# A minibinder for a response regulator receiver domain

The target is a response regulator receiver domain-containing protein from Azospirillaceae; the sequence shown may be one domain of it.

Target sequence: MSIENTAVSAAPAATRVLVAEDNRVNRELILAVLRRLGYDATGAADGAEAIALFDAAAPPFELVLLDLHMPGVGGAEAARELHGRPAPAGRSRPVPLVLMTAETDVIDHLTTGLFAGYVAKPLVWNDLDTLIRRLVAME

Starting design, a 72-residue minibinder and the first working design: SDQAKRDFTEFAVLVLKFIEKNKGDMSREAQKEIASDLMDEFLEEYRKPDGDFSEDEREYFRETKKRALEMI

Folding the sequences together gives this model.
């Protein structure tokens, strides 16, 4: 029995990850993989929904995965919007944005300065986990 | 529904590709467990807004899952 008595609060909350991917089947795979890795994953079907969920989140998301190609508000457009958001309260850095892409010409998107990293599709889950841990911990 | 069946079949194919890409030295038993967990989670998330699946749908999903796991 703890004298404090309140809790199992010693267990850290799972890292909250937002995933923007327009294809439902692909989105569900990405979400399921993230959840199996221990993340608290939320999905958005397009860039507009991603921005809305990002802005509404309490507690804030700690990382955003953005697919490049989505109808309406695409991944690059969503990244421009989210890149301007301030660091969450109690954090020293803005939420990192990560590009998800099957494209071989990823350098063009990375040179915009909007993305903190990228993951190739199809997903390699150990590479994904390593990247997320690095970016969220800021090492 | 026919949409749910098609979506699950597509998902099962994606799971097989994901396992092939990520299996490394993983045992077949571990691969099947991961694949099974992913397919179960998909069906749970798919079900939530619309309520329970019909018996016909559940039979389809059971057989599709069985076939997918046998390919591992």
């Amino acid at each position: 029995m703890s004298i404090e008595n309140t809790a199992v609060s010693a267990a850290p909350a799972a890292t909250r990850v937002l995933v923007a991917e327009d294809n439902r089947v692909n989105r569900e795979l990405i979400l399921a993989v993230l959840r199996r890795l221990g993340y608290d994953a939320t999905g958005a079907a397009d860039g507009a929904e991603a921005i809305a969920l990002f802005d509404a989140a309490a507690p804030p998301f700690e990382l955003v995965l953005l697919d490049l190609h989505m109808p309406g508000v695409g991944g690059a457009e969503a990244a421009r919007e989210l890149h301007g958001r301030p660091a969450p309260a109690g954090r020293s850095r803005p939420v990192p944005l990560v590009l998800m892409t099957a494209e071989t010409d990823v350098i063009d998107h990375l040179t915009t300065g909007l993305f903190a990293g990228y993951v190739a599709k199809p997903l390699v889950w150990n590479d994904l986990d390593t990247l997320i841990r690095r970016l969220v911990a800021m090492e | 529904s026919d949409q749910a069946k098609r979506d699950f079949t597509e998902f099962a194919v994606l799971v097989l590709k994901f396992i092939e890409k990520n299996k490394g030295d993983m045992s077949r038993e571990a691969q099947k467990e991961i694949a099974s967990d992913l397919m179960d989670e998909f069906l749970e998330e798919y079900r939530k807004p619309d309520g329970d699946f019909s018996e016909d749908e559940r039979e389809y999903f059971r057989e599709t899952k069985k076939r997918a796991l046998e390919m591992i």

No binding has been measured for anything described here: the structures and every effect on affinity are computed predictions.

## 1. Lys21Leu

Lys21 sits on the binder's helix 1, where its side chain lies against the target's Val124. What happens if the charged lysine becomes a leucine, as Lys21Leu?

The change makes no real difference to predicted affinity, and the working design stays as it is. Leu21 still rests on Val124 and also reaches the target's Pro122. A nonpolar side chain suits these two neighbors, but the added contact brings no clear predicted gain.

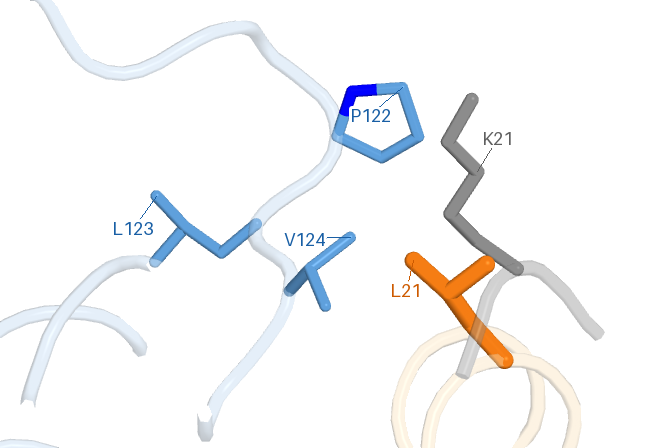
Close-up of Lys21Leu, with the old side chain gray, the new one orange and the target's Pro122, Leu123 and Val124 blue. Only one of the repeated predictions is pictured each time, with dashes for its possible hydrogen bonds; the text follows the consensus of the predictions, so the two can differ.

## 2. Phe18Gly + Asp37Met + Glu41Trp

Three binder positions change together. Phe18, on helix 1, packs against the target's Val33 and Trp125. On helix 2, Asp37 forms a salt bridge with the target's Arg36, while Glu41 touches Ala32 and forms a salt bridge with Arg35. How does the design fare with glycine, methionine and tryptophan in their places?

It falls far behind in the prediction, so none of the three is kept. Gly18 only grazes Trp125, though the binder's Ile19 now packs there. Met37 lies on Arg36 and Trp41 on Ala32 and Arg35, but both salt bridges are gone. Losing an aromatic side chain and two acids at once probably hurts; the shares can't be separated.

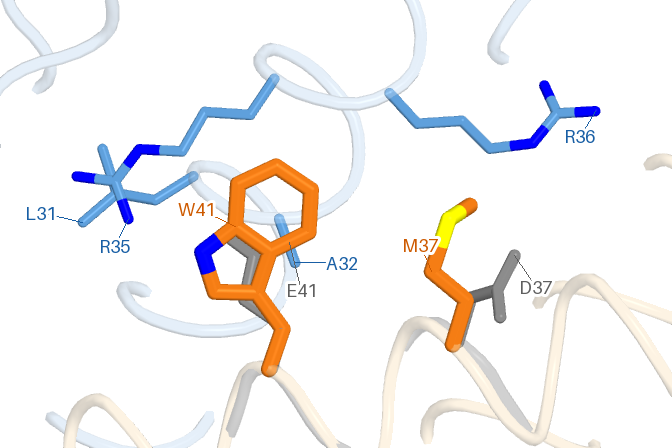
Close-up of Glu41Trp and Asp37Met, with the target's Leu31, Ala32, Arg35 and Arg36.

## 3. Phe18Tyr

Phe18 is back in place in the working design, against the target's Val33 and Trp125. Does Phe18Tyr, which keeps the ring and adds a hydroxyl, alter the outcome?

Hardly: the two designs come out level, and phenylalanine stays. Tyr18 keeps both old neighbors, adds packing on the target's Leu29 and Leu123, and makes hydrogen bonds to Trp125 and to the backbone of Leu123. The contacts alone don't explain why so many additions leave predicted affinity unmoved.

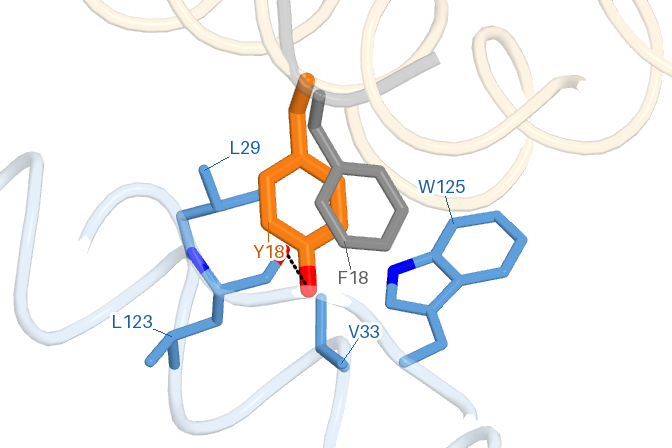
Close-up of Phe18Tyr, with the target's Leu29, Val33, Leu123 and Trp125.

## 4. Leu14Gln + Pro49Lys + Arg67Asn

Leu14, on the binder's helix 1, packs against the target's Val25 and Asn26. Pro49, in a loop, and Arg67, on helix 3, have no steady contact with the target. What follows from Leu14Gln + Pro49Lys + Arg67Asn?

Predicted affinity falls, and the working design is unchanged. Gln14 merely brushes Val25, Asn26 and Leu29. Lys49 skims the target's Arg24, and Asn67 still touches nothing steadily. Elsewhere, the binder's Phe18 gains packing on Leu123 and Asp50 gains a salt bridge with Arg24. A polar side chain beside Val25 may be part of the trouble, but the trio doesn't isolate it.

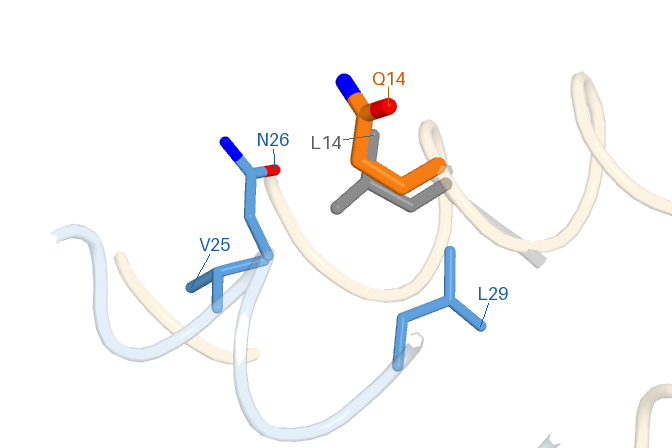
Close-up of Leu14Gln, with the target's Val25, Asn26 and Leu29.

## 5. Phe18Tyr + Ile34Glu + Glu41Val

Here Phe18Tyr returns with two changes on the binder's helix 2. Ile34 packs on the target's Arg36 and Trp125; Glu41 touches Ala32 and pairs with Arg35. Can glutamate at 34 and valine at 41 serve as well?

In the prediction this design drops far behind, and all three changes are discarded. Tyr18 packs on Leu29, Val33 and Trp125. Glu34 gains a salt bridge with Arg36 but no longer packs on Trp125, Val41 has no steady contact, and the binder's Leu38 loses Ala32. Since Phe18Tyr alone was neutral, suspicion falls on the two helix 2 changes, without telling them apart.

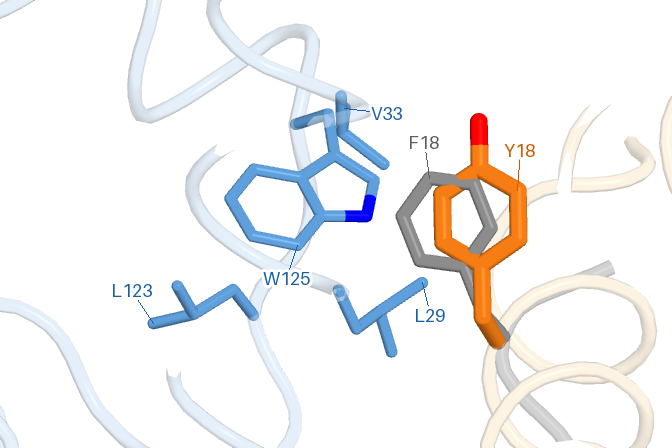
Close-up of Phe18Tyr in this combination, with the target's Leu29, Val33, Leu123 and Trp125.

## 6. Phe11Ile + Asn22Lys + Tyr46Glu

Phe11 and Asn22 are on the binder's helix 1, Tyr46 on helix 2. Phe11 packs on the target's Val25, Glu28 and Leu29. Asn22 lies against Val124 and Trp125 and hydrogen-bonds to the backbone of Leu123 and Trp125. Tyr46 covers Arg24. What does Phe11Ile + Asn22Lys + Tyr46Glu do?

Predicted affinity falls heavily, and the working design stands. The model no longer settles on a trustworthy placement for this binder, so no new contacts can be described. The set exchanges two aromatic side chains and a hydrogen-bonding asparagine, and nothing here shows which matters most.

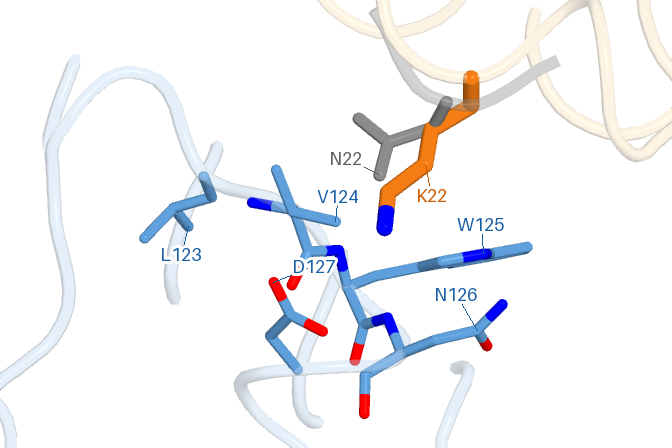
Close-up of Asn22Lys, with the variant laid onto the earlier design's pose, near the target's Leu123, Val124, Trp125, Asn126 and Asp127.

## 7. Glu10Ser

Glu10, on the binder's helix 1, packs against the target's Val25. Does it matter if this long acid becomes a small, uncharged serine, as Glu10Ser?

Not noticeably. The design is on a par with the working one in the prediction, and glutamate is retained. Ser10 still touches Val25. As Val25 has no charge to pair with, the acid's charge probably contributes little here.

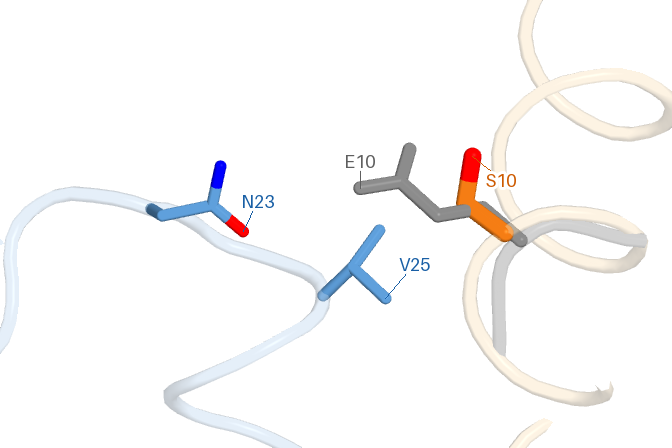
Close-up of Glu10Ser, with the target's Asn23 and Val25.

## 8. Phe18Trp

Position 18 on the binder's helix 1 comes up again, with phenylalanine against the target's Val33 and Trp125. Tyrosine was neutral there by itself. Is the larger Phe18Trp equally acceptable?

This time the design comes out behind, and Phe18 remains. Trp18 keeps its packing on Val33 and Trp125 and adds a hydrogen bond to the backbone of Leu123. The listed contacts therefore don't account for the predicted loss; the extra bulk of tryptophan is one possible cause.

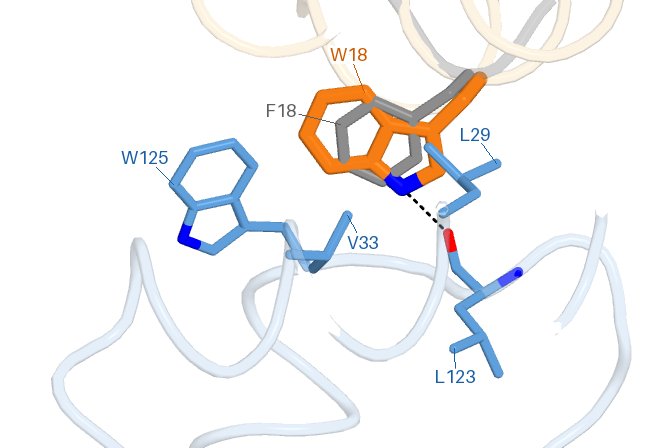
Close-up of Phe18Trp, with the target's Leu29, Val33, Leu123 and Trp125.

## 9. Glu10Arg + Leu14Phe + Ile34Val

Glu10 and Leu14 both meet the target's Val25 from the binder's helix 1, and Leu14 also meets Asn26. On helix 2, Ile34 packs on Arg36 and Trp125. What becomes of the design with Glu10Arg + Leu14Phe + Ile34Val?

It lands far behind in the prediction and isn't carried forward. Arg10 scarcely meets Val25. Phe14 and Val34, however, touch the same target residues as the side chains they replace. That is too little to explain so large a fall, and no single change can be blamed.

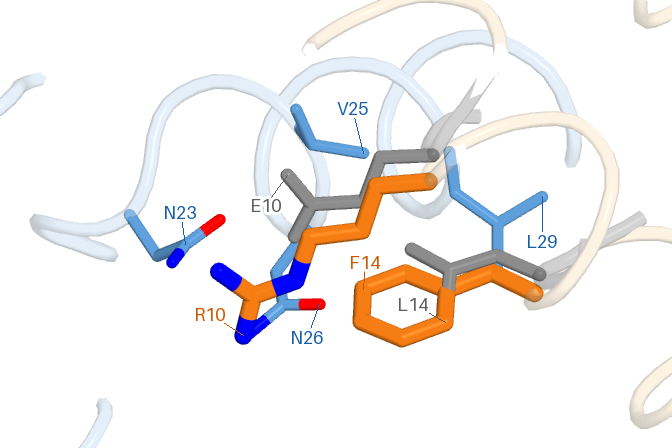
Close-up of Leu14Phe and Glu10Arg, with the target's Asn23, Val25, Asn26 and Leu29.

## 10. Ile34Val + Glu41Phe + Tyr60Phe

Ile34 and Glu41 share the binder's helix 2: the first packs on the target's Arg36 and Trp125, the second touches Ala32 and forms a salt bridge with Arg35. Tyr60, on helix 3, has no steady target contact. Where does Ile34Val + Glu41Phe + Tyr60Phe leave the design?

Ahead: predicted affinity rises, and all three changes enter the working design. Val34 keeps Trp125 but not Arg36. Phe41 gives up the salt bridge and packs on Ala32, Arg35 and Arg36, while the binder's Asp37 also comes to pack on Arg36. Phe60 remains without a steady contact. The broader nonpolar surface of Phe41 may help, though the three changes are untested apart.

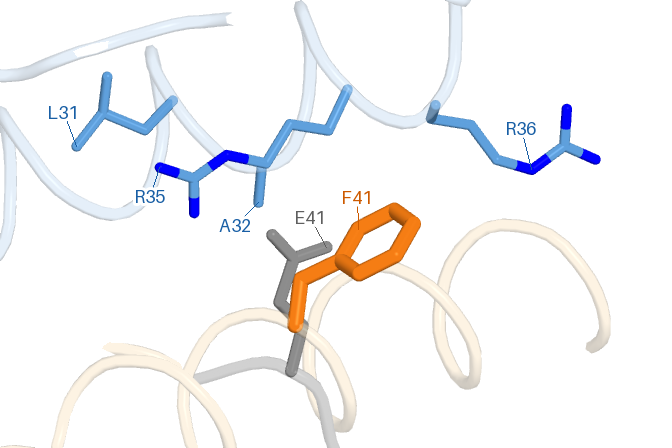
Close-up of Glu41Phe, with the target's Leu31, Ala32, Arg35 and Arg36.

## 11. Leu14Val + Asn22Gln + Glu45Asp

In the new working design, Leu14 packs on the target's Val25 and Asn26. Asn22 packs on Trp125 and hydrogen-bonds to the backbone of Leu123 and Trp125. Glu45, on the binder's helix 2, packs on and pairs with Arg35. Are the close relatives in Leu14Val + Asn22Gln + Glu45Asp good substitutes?

Together they come out behind in the prediction, so the working design holds. Val14 meets Val25 and Leu29. Gln22 keeps both hydrogen bonds but packs on Val124 instead of Trp125, and Asp45 keeps only the salt bridge. The binder's Asp7 trades Val25 for a salt bridge with Arg24, and Phe18 adds Leu29 and Leu123. These mixed gains and losses don't identify a cause.

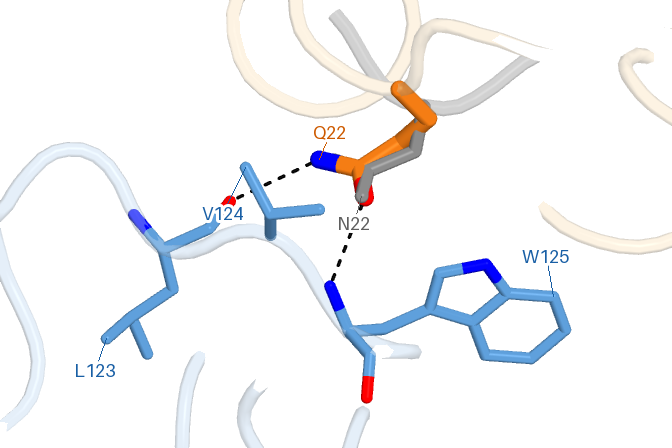
Close-up of Asn22Gln, with the target's Leu123, Val124 and Trp125.

## 12. Glu45Gln

Glu45, on the binder's helix 2, still has its salt bridge and packing with the target's Arg35. How much is lost if Glu45Gln removes the charge and keeps the length?

Next to nothing: predicted affinity is essentially unchanged, and glutamate stays. Gln45 makes only slight contact with Glu28 and Arg35. The salt bridge seems to add little to the prediction, perhaps because Glu28, another acid, is close by.

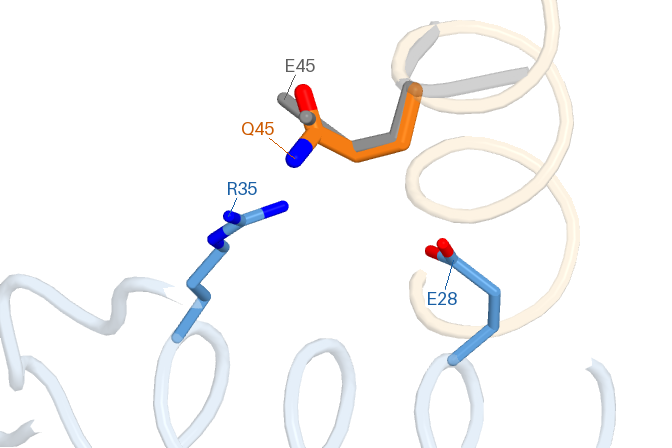
Close-up of Glu45Gln, with the target's Glu28 and Arg35.

## 13. Leu38Phe

Leu38, on the binder's helix 2, packs on the target's Ala32 and Val33. What does a larger, aromatic side chain do there, as Leu38Phe?

With this single change the design comes out ahead, and Phe38 joins the working design. It holds on to Ala32 and Val33 and extends to Leu29 and Arg36. Around it, the binder's Asp37 gains a salt bridge with Arg35 but stops packing on Arg36. Phe41 exchanges Arg36 for Leu31, and Glu45 loses its salt bridge with Arg35 and sits near the like-charged Glu28. Greater nonpolar contact from Phe38 probably outweighs that last cost.

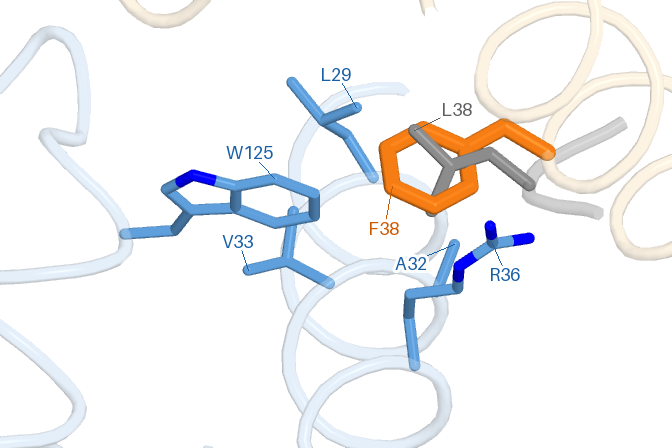
Close-up of Leu38Phe, with the target's Leu29, Ala32, Val33, Arg36 and Trp125.

## 14. Glu10Gln

Glu10 continues to pack on the target's Val25 from the binder's helix 1. With Phe38 now present, does Glu10Gln, similar in size but uncharged, shift the balance?

No shift appears in the prediction, and Glu10 is kept. Gln10 packs on Val25 just as glutamate does. As with serine, the missing charge goes unnoticed, which fits a neighbor that is itself uncharged.

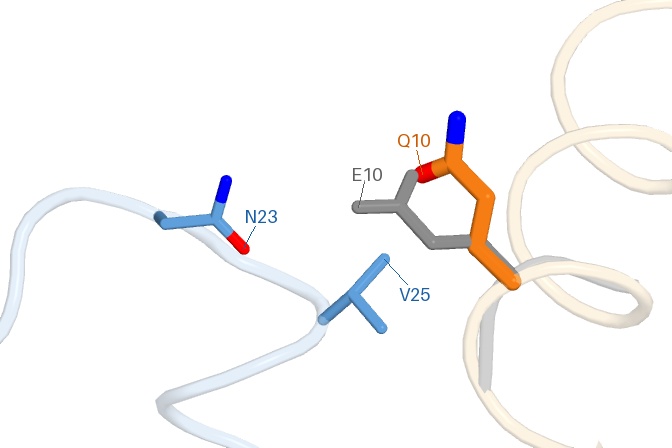
Close-up of Glu10Gln, with the target's Asn23 and Val25.

## 15. Asp7Glu + Leu14Glu + Phe38Leu

Asp7 and Leu14, on the binder's helix 1, both pack on the target's Val25, and Leu14 also on Asn26. Phe38 covers Leu29, Ala32, Val33 and Arg36. What is the result of Asp7Glu + Leu14Glu + Phe38Leu?

Predicted affinity falls, and the working design is left alone. Glu7 forms a salt bridge with Arg24, Glu14 keeps only Val25, and Leu38 returns to just Ala32 and Val33. The binder's Asn22 loses Val124 and Asp37 loses its salt bridge with Arg35, while Glu45 regains its own with Arg35 and moves clear of Glu28. Design 13 already isolates leucine at 38 as the weaker choice, so Phe38Leu likely accounts for some of the fall.

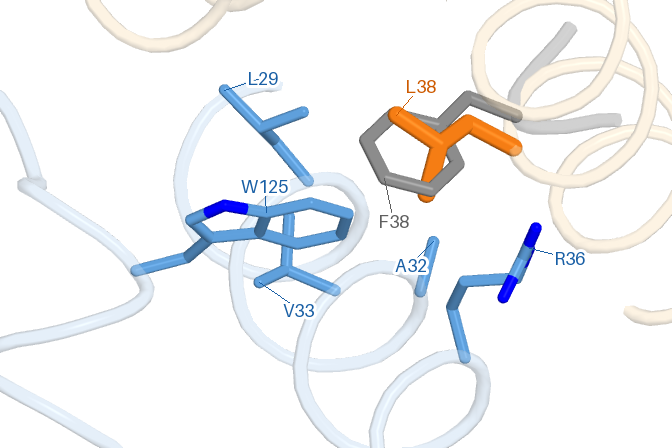
Close-up of Phe38Leu, with the target's Leu29, Ala32, Val33, Arg36 and Trp125.

## 16. Phe38Glu

Phe38 touches three nonpolar target residues, Leu29, Ala32 and Val33, along with the positively charged Arg36. Could an acid use that arginine, as Phe38Glu?

The prediction says no, by a wide margin, and Phe38 stays. The model finds no dependable placement for the altered binder, so any new contacts remain unknown. A charged side chain is probably a poor match for the three nonpolar neighbors.

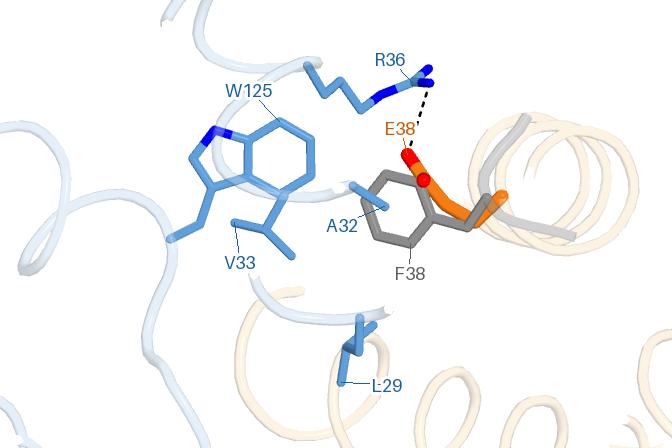
Close-up of Phe38Glu, with the target's Leu29, Ala32, Val33, Arg36 and Trp125.

## 17. Phe38Asp

The same binder position now receives the shorter acid, Phe38Asp, in place of the ring packed on Leu29, Ala32, Val33 and Arg36. Does the smaller size rescue the charge?

This design, too, is far behind in the prediction and is set aside. Asp38 does form a salt bridge with Arg36, but it keeps only Ala32 among its nonpolar neighbors. Phe18 gains Leu123, Met26 gains Trp125, and Val34 makes a hydrogen bond to Arg36 through its own backbone; Asp37 loses its salt bridge with Arg35. One new ion pair apparently can't repay the lost nonpolar packing.

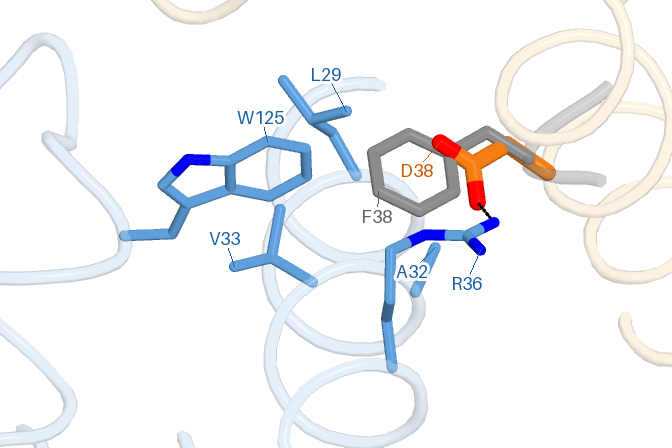
Close-up of Phe38Asp, with the target's Leu29, Ala32, Val33, Arg36 and Trp125.

## 18. Glu10Asn + Phe18Tyr + Phe38Leu

Glu10 packs on the target's Val25; Phe18 now packs on Leu29, Val33 and Trp125; Phe38 covers Leu29, Ala32, Val33 and Arg36. How does Glu10Asn + Phe18Tyr + Phe38Leu compare?

It trails far behind in the prediction, and no change is adopted. Asn10 keeps Val25. Tyr18 loses Val33 but adds Pro122, Leu123 and a hydrogen bond to the backbone of Leu123. Leu38 touches Ala32, Val33 and Trp125. The binder's Leu14 gains Leu29 and Val34 gains Arg36, while Asp37 loses its salt bridge with Arg35. Phe38Leu probably contributes, but the full size of the fall isn't explained.

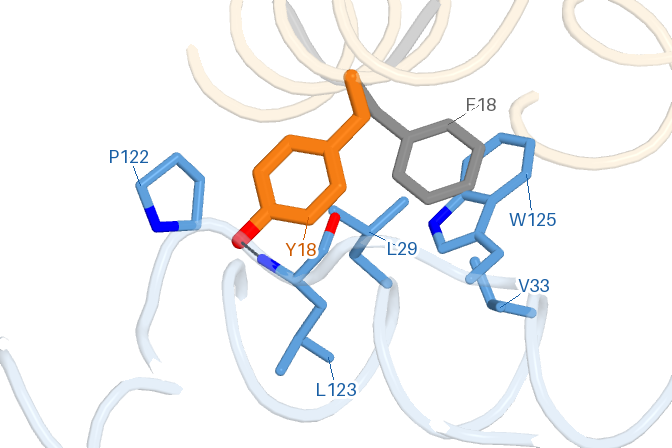
Close-up of Phe18Tyr in this combination, with the target's Leu29, Val33, Pro122, Leu123 and Trp125.

## The final design

The best design overall is the one reached with Leu38Phe. It differs from the start by Ile34Val, Leu38Phe, Glu41Phe and Tyr60Phe, and its predicted affinity is far higher than the starting design's.

Final design: SDQAKRDFTEFAVLVLKFIEKNKGDMSREAQKEVASDFMDFFLEEYRKPDGDFSEDEREFFRETKKRALEMI

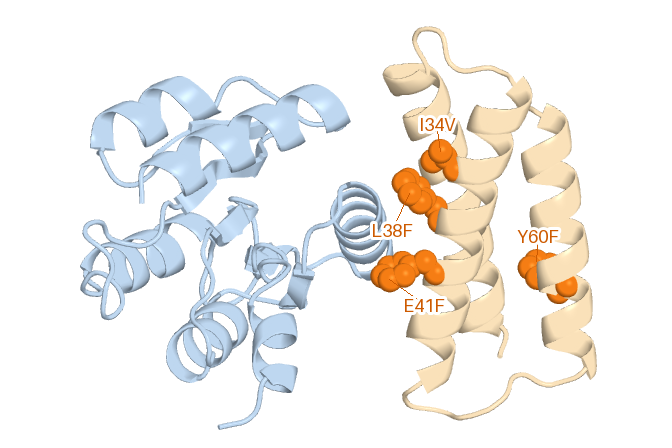
The whole final complex, with the target pale blue, the binder pale orange and the side chains that differ from the start shown as orange spheres.

## What this target wants from a binder

The predictions favor a largely nonpolar interface carried by the binder's helices 1 and 2. Position 38 gives the clearest lesson: phenylalanine, against Leu29, Ala32, Val33 and Arg36, is predicted to beat leucine, and both acids fail badly. Avoid a charge there, even with an arginine in reach.

Position 18 favors a phenylalanine or tyrosine ring; tryptophan alone is predicted to be worse. At 41, phenylalanine belongs to a successful trio, while tryptophan and valine appear only in failing sets, so its own share is unproven. Valine at 34 occurs in both a winning and a losing set, so it is acceptable at least in the right company.

Leucine at 14 is the safest choice beside Val25, since every set that replaces it falls behind, though none isolates it. The same caution covers Phe11, Asn22 and Tyr46: keep the two aromatic side chains, and keep the asparagine that hydrogen-bonds to the target's backbone. Asp37, facing Arg35 and Arg36, is also best left acidic.

Some positions are forgiving. Position 10 accepts serine or glutamine, 21 accepts leucine, and 45 accepts glutamine, all with little predicted effect. They offer room for other needs, while the nonpolar packing around position 38 deserves the most protection.